# Substitutions in a minibinder against bacterial glutaredoxin

Target, bacterial glutaredoxin: MLFMKGTPDMPRCGFSAQTVACLRDAGAEFGAMDILPDPRIRQTLSAHSGWPTIPQLFIDGQLVGGCDIVTELHESGQLRELVKAAA

Starting minibinder, 81 residues: GSLNFKRSTVTLPDGRKVIAMAEEDDGYKWLDLEIKDKNGKPLIAIDDIDLDEYEDVKNLDPEELVKNNPKVRKEIDKALA

The two are predicted to dock like this:
Amino acid sequence: MLFMKGTPDMPRCGFSAQTVACLRDAGAEFGAMDILPDPRIRQTLSAHSGWPTIPQLFIDGQLVGGCDIVTELHESGQLRELVKAAA
Amino acid sequence: GSLNFKRSTVTLPDGRKVIAMAEEDDGYKWLDLEIKDKNGKPLIAIDDIDLDEYEDVKNLDPEELVKNNPKVRKEIDKALA
């Protein structure tokens, strides 16, 4: 599950767009939630996760990280392994 | 109508890292920043710094904006105060 600004087909922020690109390049099928329509979503999400920025990627209910973490995992090949294991 | 963006990572003089994202959509240009603490944890997001003075984002260097643009430096200093 990816919490992001916009949708995967119409991202509204470059951080969210980069994260989607990494997930797609890794062959992930993922659900996404646009946090922009309801500011309480971001508020609740960040309070739960302890992560102050958007996007936030969760795999099996566990926070993986934001744009830079996902990008690093992708560049090292680890993102592909994570998404395969969760499938 | 599509989002164009250019990303750079910049190290501030105090050692904190900034991820800078220069963005363009429908003629609007802006800069988004994510500042990390010295341990690499995300600390602050600075959204929607206006870049109207530029023609397009593809020729911008986000690193140069963070280091040398007075408007950008003012926003960073304000957030870290």

The site centered on target C13, G14 and the aromatic F15. Around them lay the target's W51–I54 loop, its helical A17 and Q18, and its charged K5, R12, R42 and D68. The binder faced this surface with a β-sheet and adjoining loops.

All structures and binding effects were predicted computationally, and none was measured. Each round modified the parent, meaning the best design so far, and was compared with it. Residues belong to the binder unless attributed to the target.

## 1. L3→Q/P42→Q

Both substitutions fell in loops, where L3 touched target C13 and P42 lay against target W51 and P52. Predicted binding was far weaker, and no reliable binding arrangement emerged. Making two nonpolar contacts polar may have removed needed anchors.

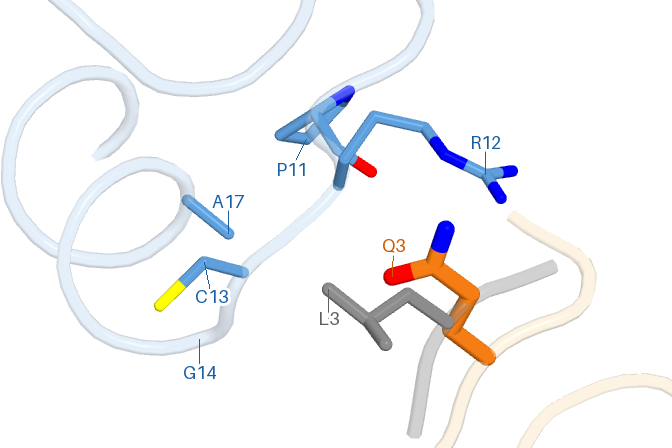
L3→Q overlaid on the parent's pose, with the old side chain gray, the new one orange and target residues, including C13, blue. Only one of the repeated predictions is pictured each time, with dashes for its possible hydrogen bonds; only those that persist from model to model count as bonds in the text.

## 2. E34→I/A45→M

E34, on strand 3, hydrogen-bonded to target T53 but sat near the like-charged target D68. A45, on strand 4, only grazed target T53. The variant was predicted to bind more tightly and became the parent. Both new side chains packed against target F15 and T53, suggesting that nonpolar coverage and relief of repulsion outweighed the lost hydrogen bond.

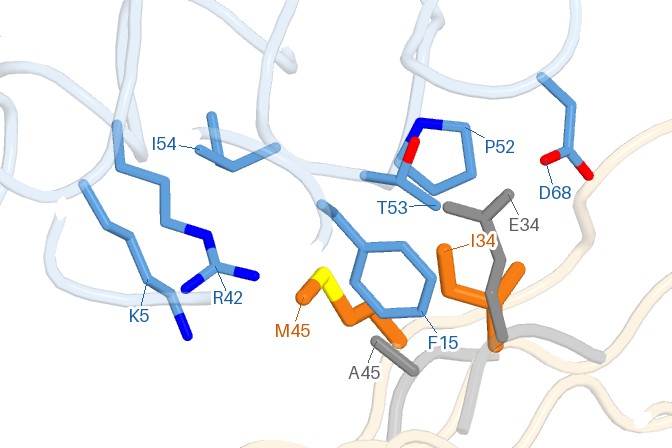
E34→I/A45→M beside target F15, T53 and D68.

## 3. F5→Y/I19→A

In this parent, F5 on strand 1 touched target G14, and I19 on strand 2 touched target F15. The pair was computed to be favorable and was carried forward. Y5 reached target G14 and A17, while A19 still met target F15. Elsewhere, R7 gained contact with target F15, and M45 with target I54. The smaller alanine may have let its neighbors settle closer, although its effect was not isolated.

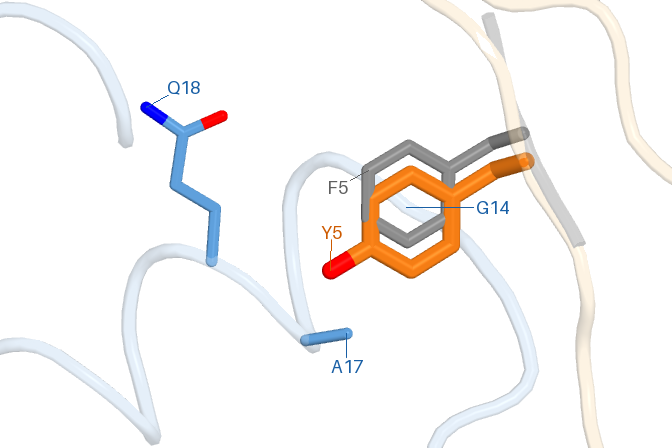
F5→Y near target G14, A17 and Q18.

## 4. W30→Q/I34→F

W30 only brushed target R12, whereas I34 rested on target F15 and T53. This variant greatly underperformed in silico. F34 kept both partners, but Q30 made no stable contact and Y5 lost target A17. The bulkier ring may have shifted the sheet, or the tryptophan may have supported the fold.

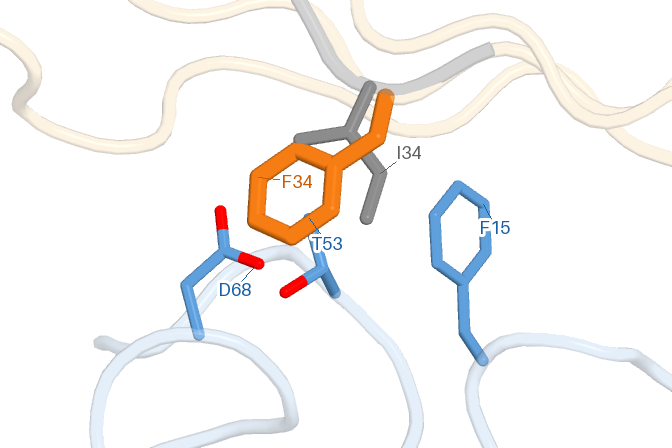
I34→F with target F15, T53 and D68.

## 5. A19→I/I34→E

Two starting residues were restored where A19 touched target F15 and I34 touched target F15 and T53. Binding was predicted to diminish sharply. E34 regained its hydrogen bond to target T53 and I19 met target F15, but positions 7 and 34 both lost that ring. Reduced packing and renewed repulsion from target D68 were plausible causes.

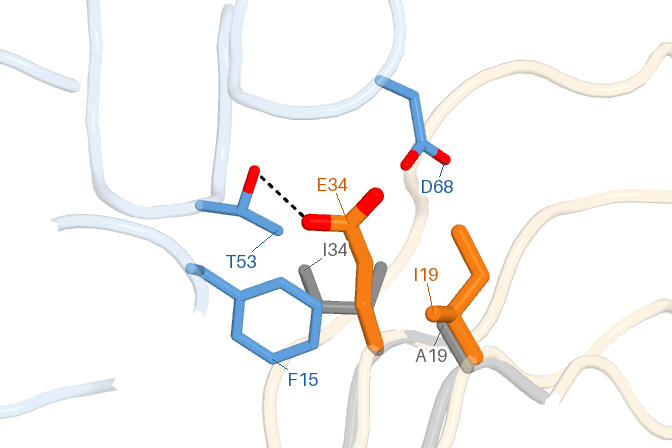
A19→I/I34→E facing target F15, T53 and D68.

## 6. L3→S/M45→S

L3 lay against target R12 and C13, and M45 against target T53 and I54. The variant was predicted to bind much more weakly. S45 hydrogen-bonded to target R42, but S3 had no lasting contact, Y5 left target G14 and A17, and D32 lost its salt bridge to target K5. The serines were probably too small and polar to sustain the packing.

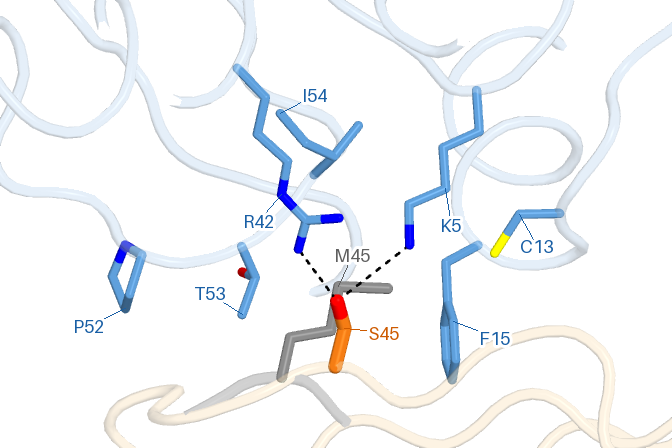
M45→S among target R42, T53 and I54.

## 7. I34→F/P42→V

I34 contacted target F15 and T53, while P42 contacted target W51 and P52. The combination was computed to be unfavorable. Those contacts persisted and F34 also reached target D68, but M45 lost target I54. As in round 4, phenylalanine may have fitted less well than isoleucine, though losing proline's rigidity could also have mattered.

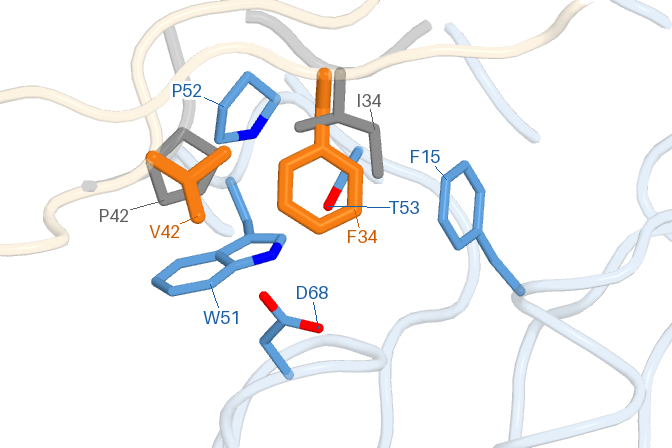
I34→F/P42→V near target F15, W51, P52 and T53.

## 8. E23→H/P42→M

E23, on strand 2, touched target C13 and hydrogen-bonded to the backbone of target G14. P42 rested on target W51 and P52. Predicted binding was much weaker, and the binder could not be placed with confidence. Losing a carboxylate suited to a backbone amide, loosening the proline loop, or both could have been responsible.

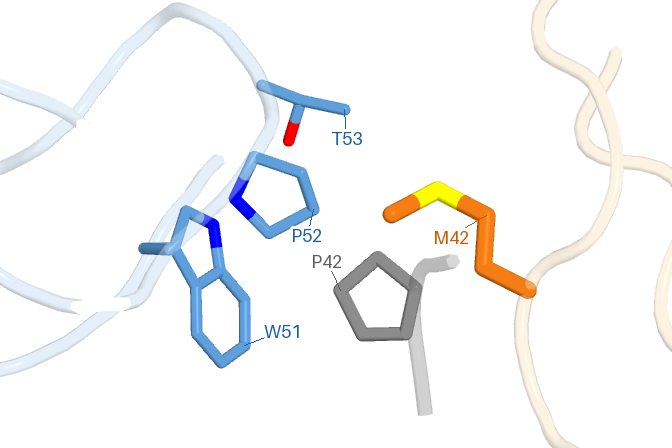
P42→M with target W51, P52 and T53.

## 9. E23→W/D25→Q

E23 engaged target C13 and the backbone of target G14, and D25 formed a salt bridge with target R12. The variant underperformed by a wide margin in silico. W23 packed against target R12 and C13, and Q25 hydrogen-bonded to target R12 and the backbone of target P11. These gains apparently could not offset losing the original hydrogen bond, the salt bridge and L3's contacts.

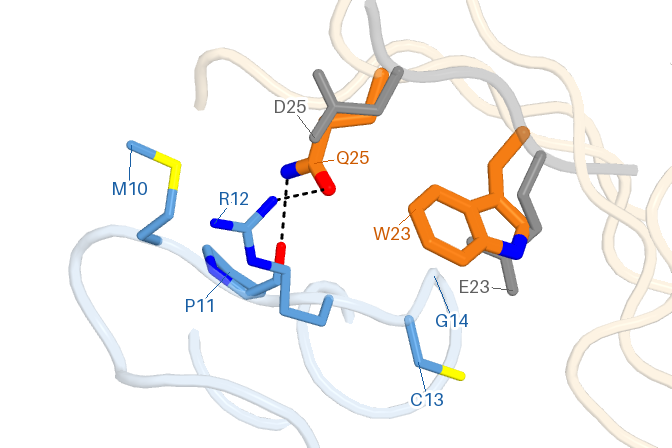
E23→W/D25→Q along target P11, R12, C13 and G14.

## 10. L3→P/L43→M

L3 touched target R12 and C13, while L43 scarcely reached target P52. The pair was predicted to diminish binding greatly. P3 merely grazed target P11, M43 stayed peripheral, and P42 lost target P52. Proline's short, constrained ring probably could not reproduce leucine's fit.

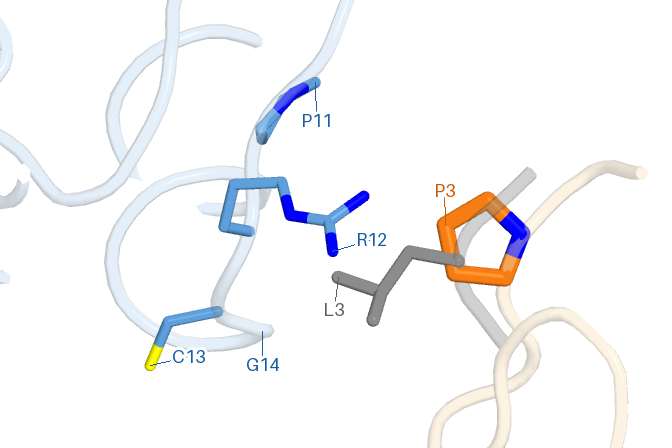
L3→P beside target P11, R12 and C13.

## 11. K58→F/K74→A

Neither K58, in a loop, nor K74, in helix 2, made sustained contact with the target. The variant outperformed the parent in silico and replaced it. The new residues also lay outside the interface, so contacts did not explain the gain. An indirect effect on the fold or net charge was possible.

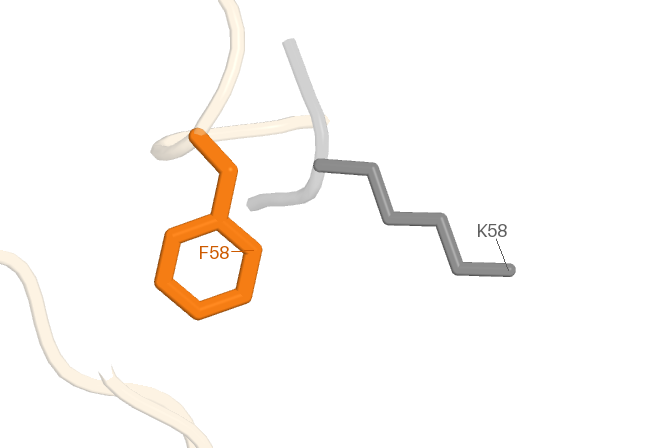
K58→F, with no target residue near enough to draw.

## 12. Y5→H/K36→H

Y5 covered target G14 and A17, and K36 formed a salt bridge with target D68. Predicted binding was essentially unchanged, and the parent was retained. H5 kept both contacts and H36 hydrogen-bonded to target D68, suggesting that histidine could serve as both flat ring and polar partner.

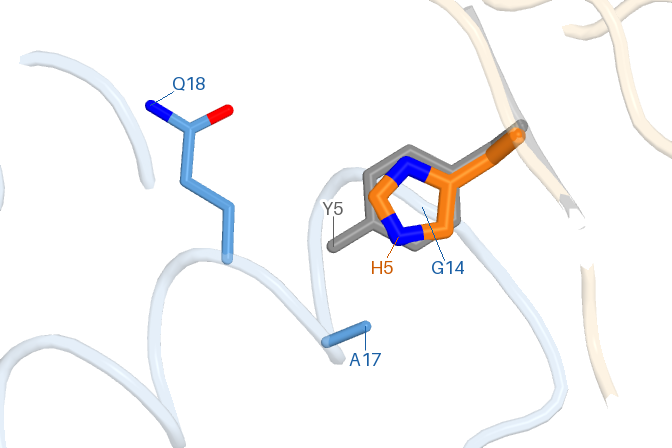
Y5→H over target G14, A17 and Q18.

## 13. L3→I/R7→Y

L3 met target R12 and C13, while R7 lay on target F15 and paired with target D68. The substitutions were computed to be strongly unfavorable. All four partners remained, although Y7 replaced the salt bridge with a hydrogen bond. The lost charge may have contributed, but the contacts did not fully explain so large an effect.

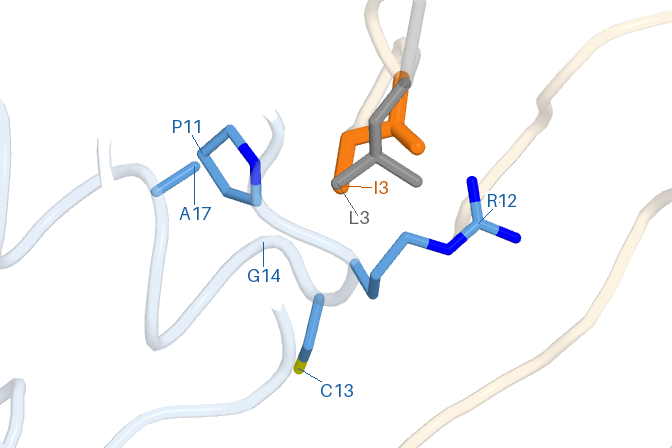
L3→I near target R12 and C13.

## 14. I44→V/D47→V

I44 lightly touched target P52, and the loop residue D47 formed salt bridges with target K5 and R42. This variant was predicted to bind far more weakly, with no dependable placement on the target. Removing two charge pairs seemed a likelier cause than trimming a peripheral side chain, although the two were not separated.

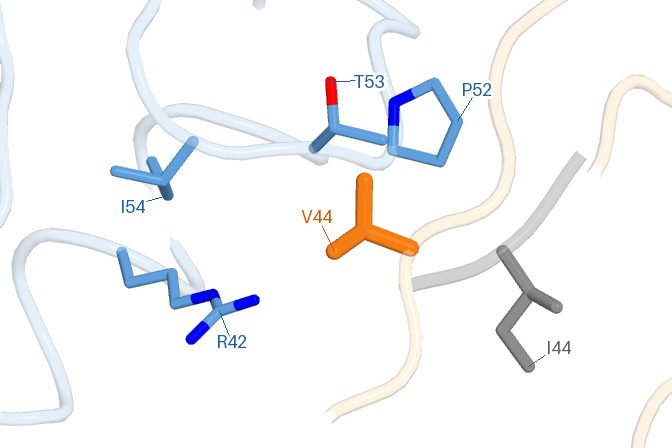
I44→V overlaid on the parent's pose, near target R42 and P52.

## 15. R7→Q/D32→E

R7 engaged target F15 and D68, and D32 paired with target K5. Predicted binding was weaker. E32 kept its salt bridge and added contact with target C13, but Q7 only skimmed target F15, Q18 and D68. Together with round 13, this suggested a role for arginine's reach and charge.

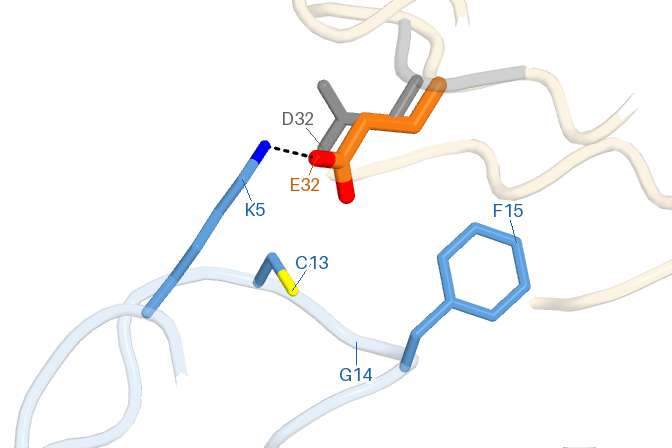
D32→E beside target K5 and C13.

## 16. Y5→L/A19→V

Y5 rested on target G14 and A17, and A19 on target F15. In silico, the variant underperformed severely. L5 retained only target G14. V19 still touched target F15, but R7 lost that contact, as in round 5, and L3 lost target R12. Extra bulk at position 19 may have displaced R7, while leucine lacked a flat face to lay against the target helix.

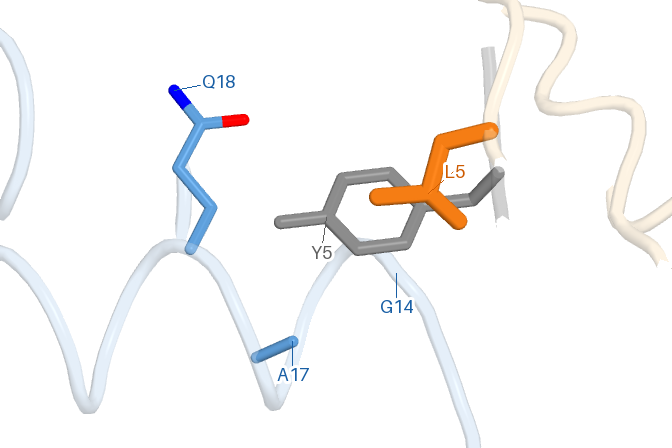
Y5→L near target G14, A17 and Q18.

## The resulting design and the target's preferences

The best design came from round 11 and was predicted to bind far more tightly than the start. It carried F5→Y/I19→A/E34→I/A45→M/K58→F/K74→A.

Final sequence: GSLNYKRSTVTLPDGRKVAAMAEEDDGYKWLDLIIKDKNGKPLIMIDDIDLDEYEDVFNLDPEELVKNNPKVRAEIDKALA

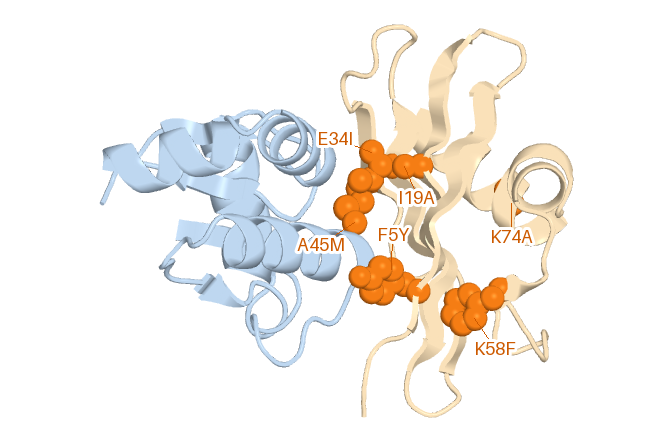
The final complex, with the target pale blue, the binder pale orange and substituted side chains as orange spheres.

The predictions favored a nonpolar center around target F15, T53 and I54, supplied by M21, I34 and M45 beside a small residue at position 19. They also favored a flat ring at position 5 over target G14 and A17, leucine at 3 against target R12 and C13, and proline at 42 against target W51 and P52.

Around this center, the favored design matched the target's polar groups. E23 met the backbone of target G14, the acidic D25, D32 and D47 faced target R12, K5 and R42, and R7 and K36 paired with target D68. Histidines at 5 and 36 were tolerated together.

The predictions disfavored variants with an acid or aromatic ring at 34, added bulk at 19, polar replacements at 3, 42 or 45, or lost charges at 7, 23, 25 or 47. Because every round changed two residues, these single-position preferences remained inferences.